# Substitutions in a minibinder against a Paenibacillus thioredoxin

The target is a thiol-disulfide isomerase-like thioredoxin from Paenibacillus.

Target sequence: MSVVELTSIEEIDSFIEINPLSMLYVSQEDCNVCHAIYPKLKTMLKLYPKLALARVNASQVEEITGRFLIFSVPTILIFLDGREYLREGRFVQFEQLKKQLQLLSDEV

Starting binder sequence: SSLSEEELYKAFRQFRKLIREYEYLLRQLRRALNNGDDPEEIEEIIEELEDIMEDIEFAYRFILRAAA

Computed backbone of the complex, before any changes:
Amino acid sequence: MSVVELTSIEEIDSFIEINPLSMLYVSQEDCNVCHAIYPKLKTMLKLYPKLALARVNASQVEEITGRFLIFSVPTILIFLDGREYLREGRFVQFEQLKKQLQLLSDEV
Amino acid sequence: SSLSEEELYKAFRQFRKLIREYEYLLRQLRRALNNGDDPEEIEEIIEELEDIMEDIEFAYRFILRAAA
Repeated sequence: MSVVELTSIEEIDSFIEINPLSMLYVSQEDCNVCHAIYPKLKTMLKLYPKLALARVNASQVEEITGRFLIFSVPTILIFLDGREYLREGRFVQFEQLKKQLQLLSDEV
Repeated sequence: SSLSEEELYKAFRQFRKLIREYEYLLRQLRRALNNGDDPEEIEEIIEELEDIMEDIEFAYRFILRAAA
């Protein structure tokens, strides 16, 4: 499964609509926590091939703040059938996230 | 301002979540100082606190503009 970089709100909205189960990883370049979390997240997501993963650079897509009410990076958003289901910040609890992803994967 | 009442409430919830993250980091800093942890680890916690303080200010300003 390849990772897509999304560079506009239109691309983000289309990605969420097209994919039944999806994750947006919202980050920016000068975010050390973002760089530390992303490799761990990517490795974990190999267990959930039905989940489509995309990255968004918040400095590049400034409208994301108003569209999704995001005030901090990193932010992990999970969508199920076009609706936001789960949102995590910088203190990601990976074991809880894995439990949720297993449940969501069984529904798609 | 163009946010609905529901969107303003959601924005306020995100602001409160940032406050809770700030409080969590203060507790981690207290523990690190009490345990005599590495100065580099203590500095990393302080940097995260500074980052969260900036995020709290950003969220606050966003909410004020949206409520005006």

All structures here are computer models, and every effect on binding is predicted from them rather than measured.

## Tyr24Arg + Ile52Val

How does Tyr24Arg + Ile52Val compare with the starting binder, the initial template?

It scores below the template. Arg24 in helix 1 rests against target Phe91, as the tyrosine does, and Val52 in helix 2 still meets target Arg90. Binder Glu21 and Glu48 gain packing against target Arg90 and Val33, respectively, but binder Asp55 loses its salt bridge to Arg90, which may outweigh those gains.

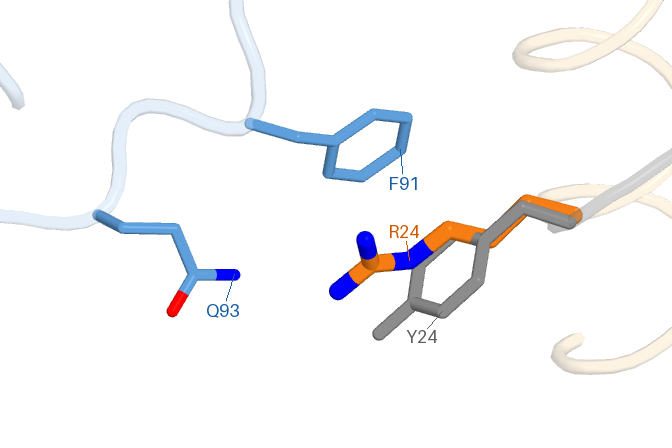
Tyr24Arg beside target Phe91 and Gln93, with the old side chain gray, the new one orange and target residues blue. The close-ups each come from a single predicted structure, whose polar contacts are dashed; the text goes by what most predictions agree on, which may be fewer bonds.

## Ala11Met + Ala59Ile

What comes of enlarging an alanine on each helix with Ala11Met + Ala59Ile?

The predicted effect is strongly negative. Met11 keeps target Leu69 and Phe71 as partners, and Ile59 keeps Phe71. Binder Gln14, however, leaves Phe71 and hydrogen-bonds to the backbone of Leu69. New contacts from binder Glu7 and Lys17 do not compensate. The added bulk may disturb the fit around the target's aromatic ring.

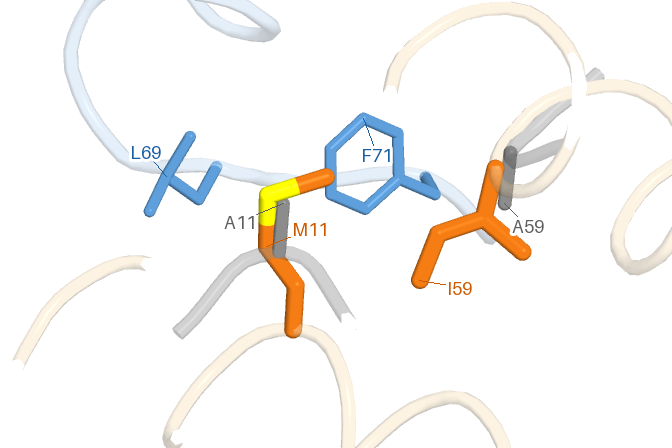
Ala11Met and Ala59Ile with target Leu69 and Phe71.

## Ala11Ser + Gln14Ile + Glu21Ile

How does helix 1 take Ala11Ser + Gln14Ile + Glu21Ile?

The design is predicted to bind much more weakly. Ile14 adds target Leu69 to the glutamine's contacts, but polar Ser11 only grazes target Leu69 and Phe71, where alanine sits snugly. Ile21 cannot keep the glutamate's salt bridge to target Arg90, and binder Ile52 slips off that arginine too. Any of these losses could contribute.

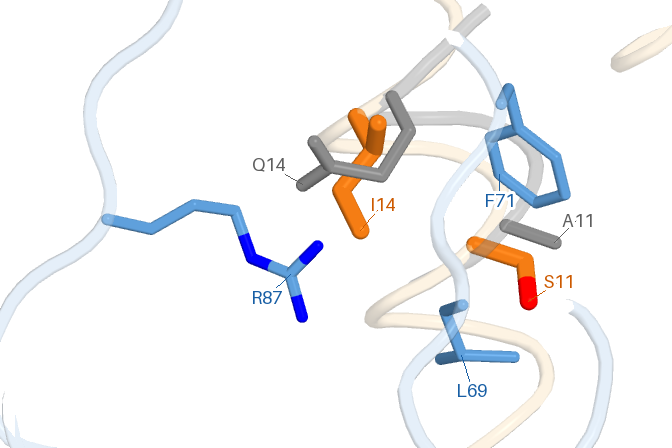
Gln14Ile and Ala11Ser near target Leu69, Phe71 and Arg87.

## Asp55Thr + Phe62Ala

What does Asp55Thr + Phe62Ala do in helix 2?

It is expected to hurt badly. In the template, Asp55 hydrogen-bonds to target Ser72 and pairs with target Arg90, while Phe62 lies across target Thr65, Gly66, Leu69 and Phe71. The variant cannot be placed reliably, so its contacts are unknown, but removing both the charge and the ring plausibly takes away important anchors.

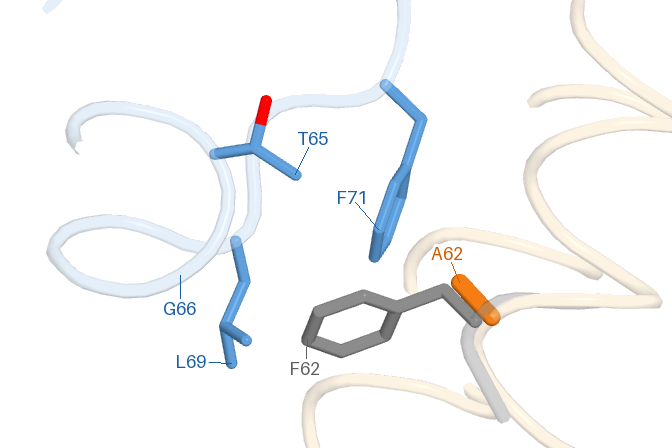
Phe62Ala laid onto the template's pose, with target Thr65, Gly66, Leu69 and Phe71.

## Glu48Val + Ile52Glu

Does moving a negative charge along helix 2 with Glu48Val + Ile52Glu help or hurt?

The pair is predicted to be harmful. Glu52 replaces the isoleucine's packing against target Arg90 with a salt bridge, while binder Glu21 loses its own bridge to that residue. Position 48 trades a faint contact with target Val33 for one with Arg90. The arginine seems merely to switch acidic partners while losing a hydrophobic neighbor.

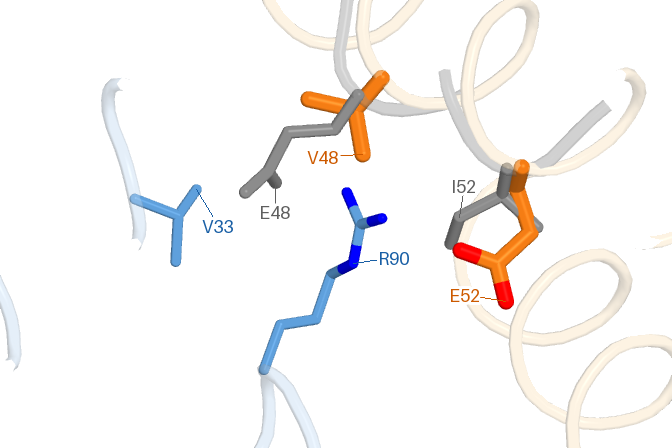
Ile52Glu and Glu48Val with target Val33 and Arg90.

## Leu25Asn + Ile52Trp + Phe62Tyr

Where does Leu25Asn + Ile52Trp + Phe62Tyr stand against the template?

It scores far below, and no dependable binding arrangement emerges. The original residues touch target Phe91, Arg90 and the patch around Leu69, respectively. Asparagine and the tyrosine hydroxyl add polarity at packed positions, and tryptophan needs much more room than isoleucine. Each is a possible cause.

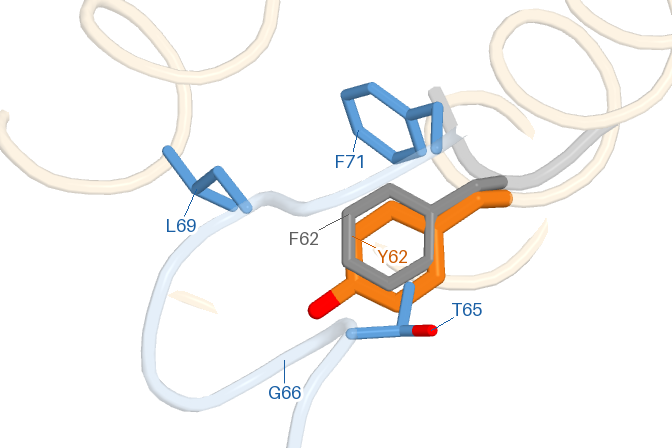
Phe62Tyr beside target Thr65, Gly66, Leu69 and Phe71.

## Lys10Glu + Glu21Val

What follows when Lys10Glu + Glu21Val alters the charges on helix 1?

Predicted binding weakens sharply. Glu10 still meets target Leu69 but cannot form the lysine's salt bridge with target Glu84. Val21 likewise stays on target Phe91 without bridging to target Arg90. Binder Leu25 and Ile52 also lose their packing, so the cost may extend beyond the charge pairs.

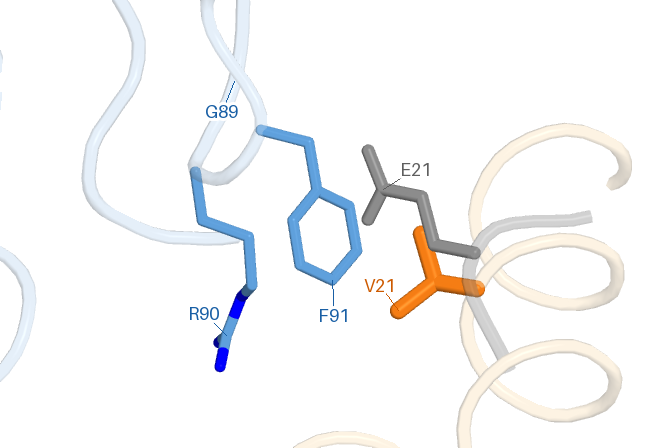
Glu21Val with target Gly89, Arg90 and Phe91.

## Glu7Ala + Leu25Arg

How does the binder fare with Glu7Ala + Leu25Arg in helix 1?

The predicted effect is negative. Position 7 only brushes target Leu69 before and after, and Arg25 takes over the leucine's contact with target Phe91. The contacts alone do not explain the drop, although leucine's compact, nonpolar side chain may suit the ring better.

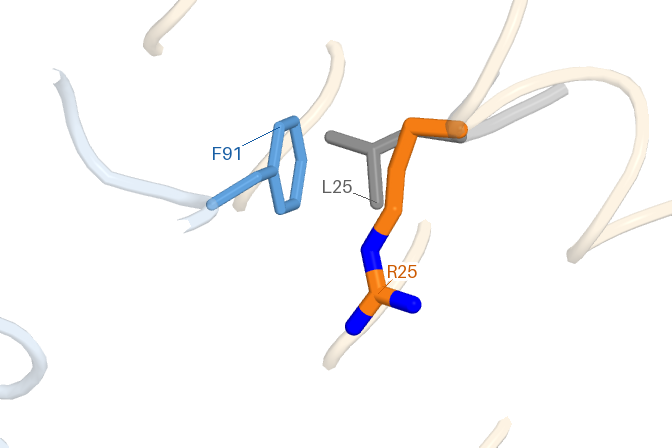
Leu25Arg next to target Phe91.

## Glu21Asp + Tyr24Arg + Glu47Lys

What is the effect of Glu21Asp + Tyr24Arg + Glu47Lys?

The combination is predicted to be helpful, and this design becomes the template. Asp21 and Arg24 both stay against target Phe91, though the shorter acid loses the salt bridge to target Arg90. In helix 2, Lys47 comes just within reach of target Asp30, whereas the glutamate has no stable partner. Binder Asp55 gains packing against target Phe71 but gives up its bridge to Arg90, and binder Ile52 loosens from that arginine.

A more favorable charge near target Asp30 or a closer fit at Phe71 could account for the gain, but no substitution is isolated. These Arg90 salt bridges appear dispensable.

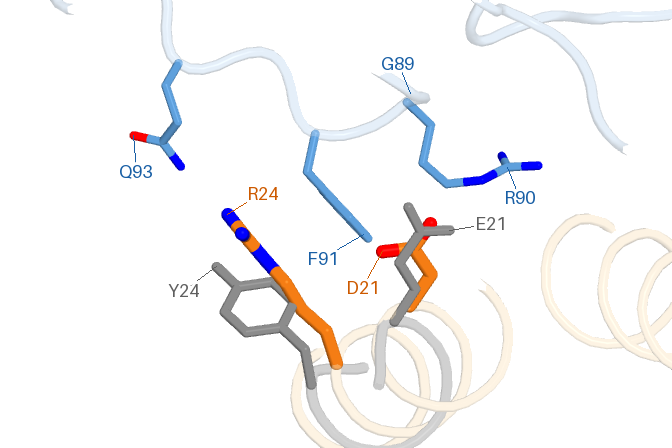
Glu21Asp and Tyr24Arg with target Gly89, Arg90, Phe91 and Gln93.

## Asp21Trp + Ile52Asp

How does the new template respond to Asp21Trp + Ile52Asp?

The design scores far below it. Trp21 keeps target Phe91 and extends to target Gly89, while Asp52 loses the isoleucine's light contact with target Arg90. Binder Asp55 loses both its packing against target Phe71 and its hydrogen bond to target Ser72, suggesting that helix 2 sits less well.

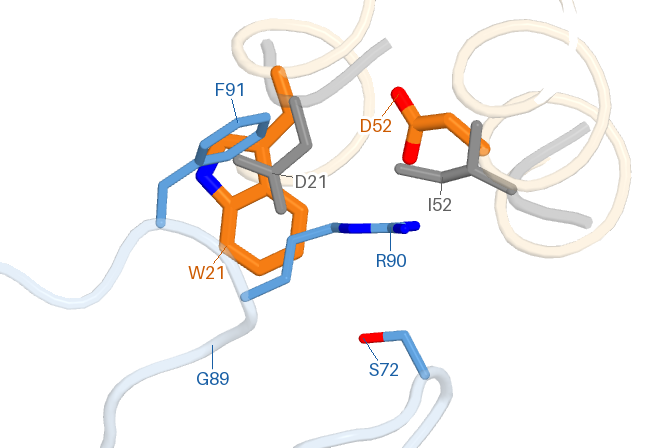
Asp21Trp and Ile52Asp among target Ser72, Gly89, Arg90 and Phe91.

## Asp55Met + Phe62Ile

What happens when Asp55Met + Phe62Ile puts different nonpolar side chains on helix 2?

The pair is predicted to be very harmful, and the modelled placement becomes uncertain. Methionine cannot reproduce the aspartate's hydrogen bond to target Ser72, and isoleucine lacks the flat ring that spans target Leu69 and Phe71. Hydrophobicity alone is apparently not enough here.

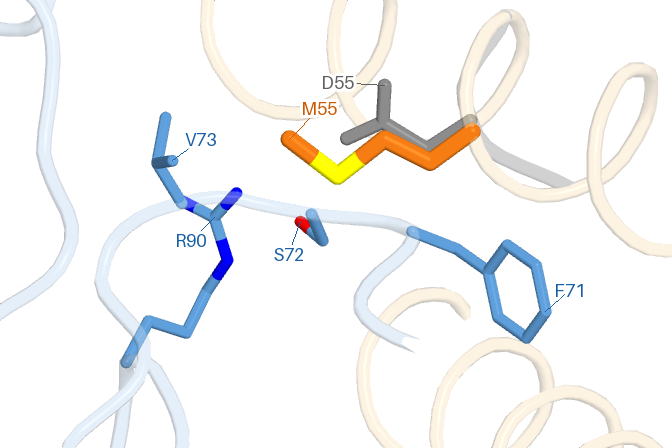
Asp55Met superimposed on the template's pose, with target Phe71, Ser72, Val73 and Arg90.

## Leu18Arg + Arg24Val + Phe58Thr

Is Leu18Arg + Arg24Val + Phe58Thr expected to help or hurt?

It is expected to hurt greatly, and the model settles on no trustworthy complex. In the template, Phe58 of helix 2 covers target Thr65 and Phe71, Leu18 of helix 1 skims target Phe71 and Ser72, and Arg24 meets target Phe91. Losing an aromatic ring while bringing a charge near Phe71 may spoil that nonpolar patch.

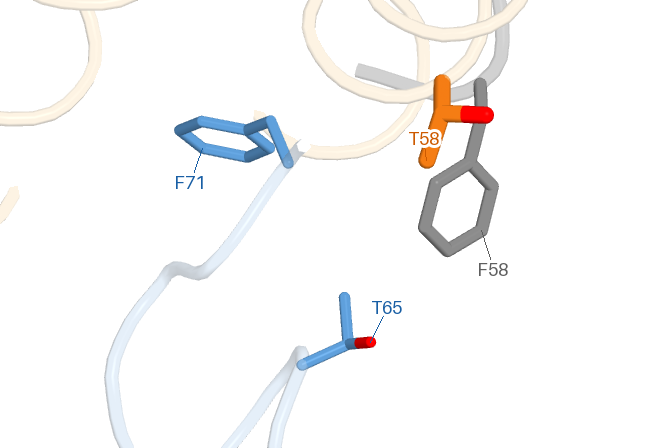
Phe58Thr with target Thr65 and Phe71.

## Lys10Tyr + Leu18Trp + Gln28Tyr

What do the aromatic rings of Lys10Tyr + Leu18Trp + Gln28Tyr bring to helix 1?

Their predicted effect is strongly negative. In this template, Lys10 makes only glancing contact with target Leu69, Leu18 with target Phe71 and Ser72, and Gln28 with target Phe91. Light contact need not mean room for a ring, but without a reliable pose for the variant, crowding remains a guess.

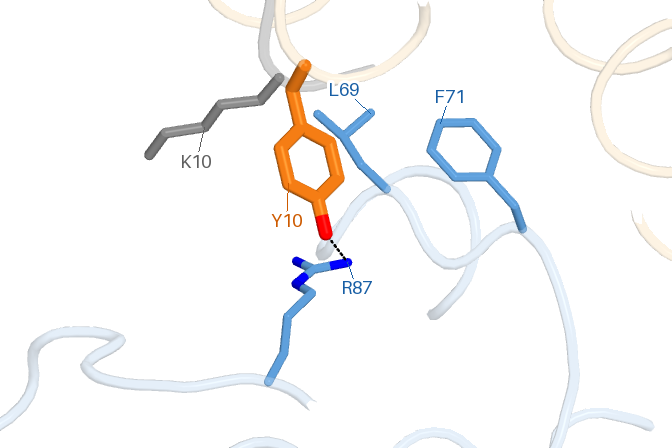
Lys10Tyr near target Leu69, Phe71 and Arg87.

## Gln14Asp + Arg24Met + Phe58Met

How does Gln14Asp + Arg24Met + Phe58Met compare with the template?

It is predicted to bind far more weakly, with no clear position on the target. Gln14 ordinarily lies against target Phe71 and Arg87. Aspartate might attract the arginine, but it is shorter and would put a charge beside the ring. Flexible methionines may also replace the packing of binder Arg24 and Phe58 poorly.

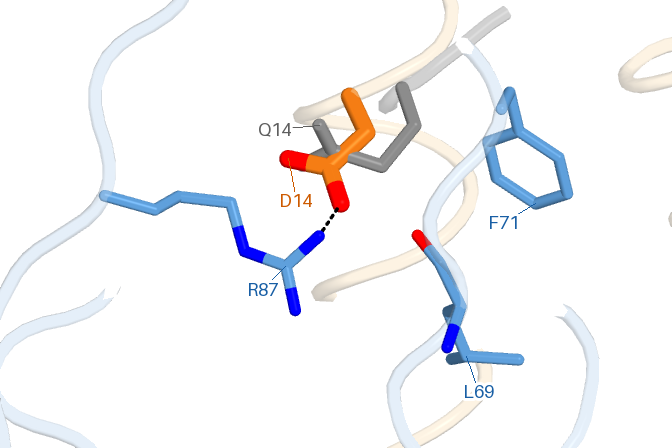
Gln14Asp with target Leu69, Phe71 and Arg87.

## Glu44Arg + Ala59Ile + Phe62Trp

What results from Glu44Arg + Ala59Ile + Phe62Trp, all in helix 2?

The design falls far below the template. Position 44 has no lasting target contact either way. Ile59 stays on target Phe71, while Trp62 loses target Gly66. Binder Gln14 gains hydrogen bonds and Ile52 regains packing, but binder Ala11 leaves target Leu69 and binder Asp55 leaves Phe71. The larger side chains may wedge a close-fitting region apart.

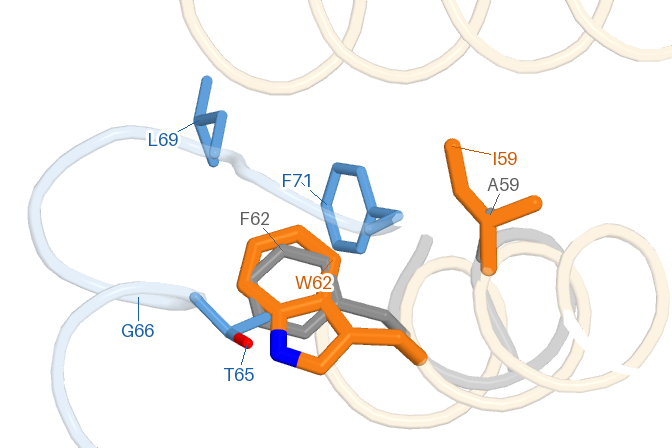
Phe62Trp and Ala59Ile beside target Thr65, Gly66, Leu69 and Phe71.

## Gln14Val + Leu25Ile + Lys47Arg

Which way does Gln14Val + Leu25Ile + Lys47Arg move the prediction?

Expected binding becomes much weaker. Val14 retains target Phe71 and Arg87, and Ile25 retains target Phe91, but Arg47 loses the marginal contact with target Asp30. Binder Ala11 comes off Phe71, and binder Phe62 off target Thr65. Valine and isoleucine branch close to the backbone, which may suit these helical positions poorly.

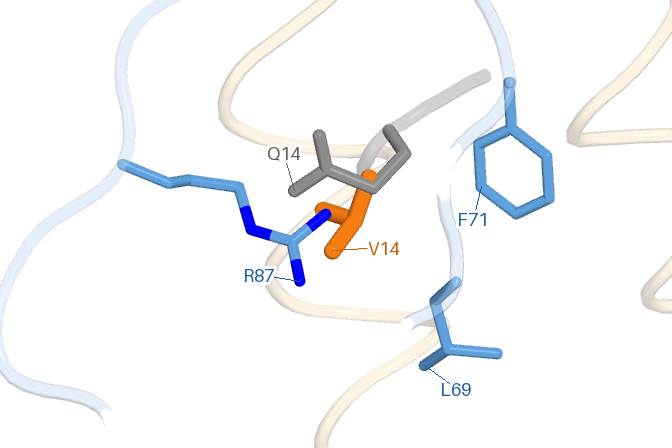
Gln14Val with target Leu69, Phe71 and Arg87.

## Leu18Arg + Leu25Val + Phe62Trp

How does a design carrying Leu18Arg + Leu25Val + Phe62Trp fare?

These substitutions are predicted to be severely harmful, and the new contacts cannot be assigned with confidence. Judging from the template, arginine adds charge near target Phe71, valine shortens the reach toward target Phe91, and tryptophan enlarges the ring over target Gly66. Their effects cannot be separated.

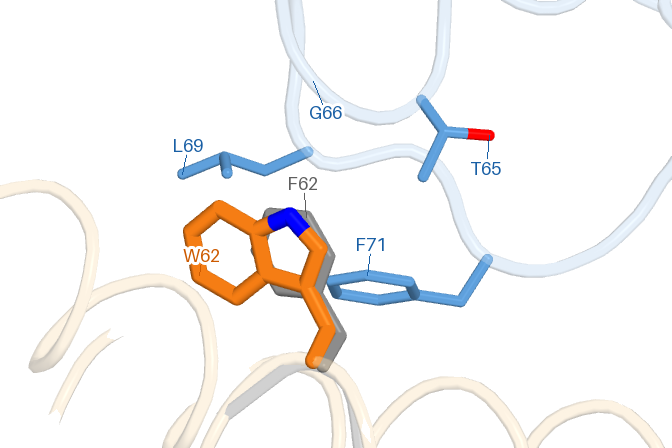
Phe62Trp overlaid on the template's pose, with target Thr65, Gly66, Leu69 and Phe71.

## Glu5Pro + Arg24Tyr

What does Glu5Pro + Arg24Tyr, which restores the starting tyrosine, do?

It is predicted to be harmless, scoring about level with the template, which is retained. Position 5, near the start of helix 1, has no regular target partner with either residue. Tyr24 meets target Phe91 just as arginine does, and binder Ile52 regains packing against target Arg90. Arg24 is therefore unlikely to explain the earlier gain by itself.

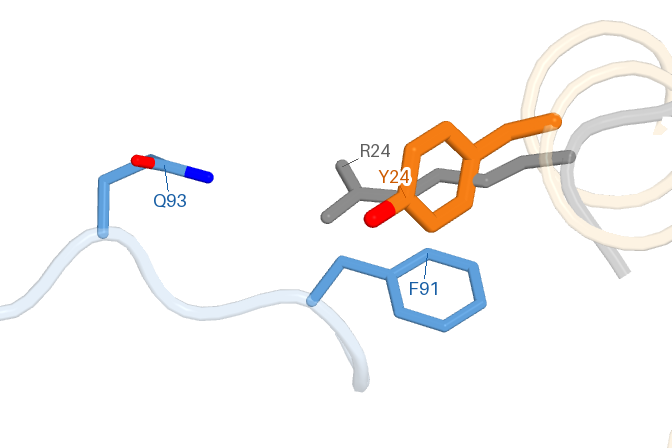
Arg24Tyr beside target Phe91 and Gln93.

## Gln14Leu + Gln28Met

What comes of replacing two glutamines in helix 1 with Gln14Leu + Gln28Met?

The design is predicted to bind more tightly and becomes the template. Leu14 keeps target Phe71 and Arg87 and adds target Leu69. Met28 turns a faint touch on target Phe91 into full packing. Either or both may help by covering more nonpolar surface. Leucine branches farther from the backbone than valine or isoleucine, perhaps giving a better fit at position 14.

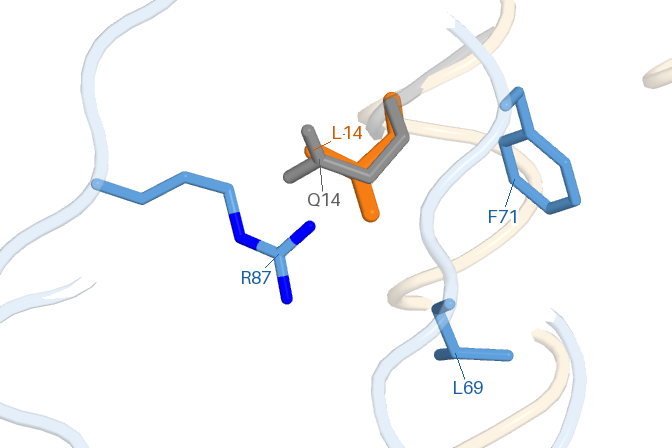
Gln14Leu with target Leu69, Phe71 and Arg87.

## Gln14Leu + Glu21Asp + Tyr24Arg + Gln28Met + Glu47Lys

The best design overall carries these five substitutions. It scores above the starting binder, and its interface is modelled with confidence.

Final sequence: SSLSEEELYKAFRLFRKLIRDYERLLRMLRRALNNGDDPEEIEEIIKELEDIMEDIEFAYRFILRAAA

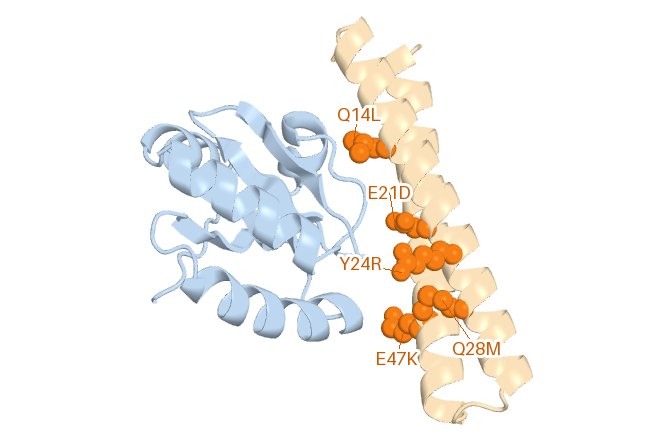
The whole final complex, with the target pale blue, the binder pale orange and side chains that differ from the start as orange spheres.

## What the predictions favor against this target

The predictions favor a close nonpolar fit around target Leu69 and Phe71. The binder supplies it with small alanines at 11 and 59, phenylalanines at 58 and 62, and leucine at 14. A second patch surrounds target Phe91, using binder Asp21, Leu25, Met28 and either arginine or tyrosine at 24.

Polar contacts complete the final model: binder Asp55 hydrogen-bonds to target Ser72, binder Lys10 pairs with target Glu84 despite the nearby positive charge of target Arg87, and binder Glu48 pairs with target Arg90. That last arginine changes partners between designs, so no particular bridge to it seems essential.

The predictions argue against enlarging binder positions 11 and 59, replacing Asp55, Phe58 or Phe62, adding bulk or charge at 18, and reversing the charge at 10. Designs with a hydrophobic residue at 21, with valine, isoleucine or aspartate at 14, or with replacements for Leu25 or Ile52 also score lower. Because every design combines substitutions, these preferences for individual positions remain inferences.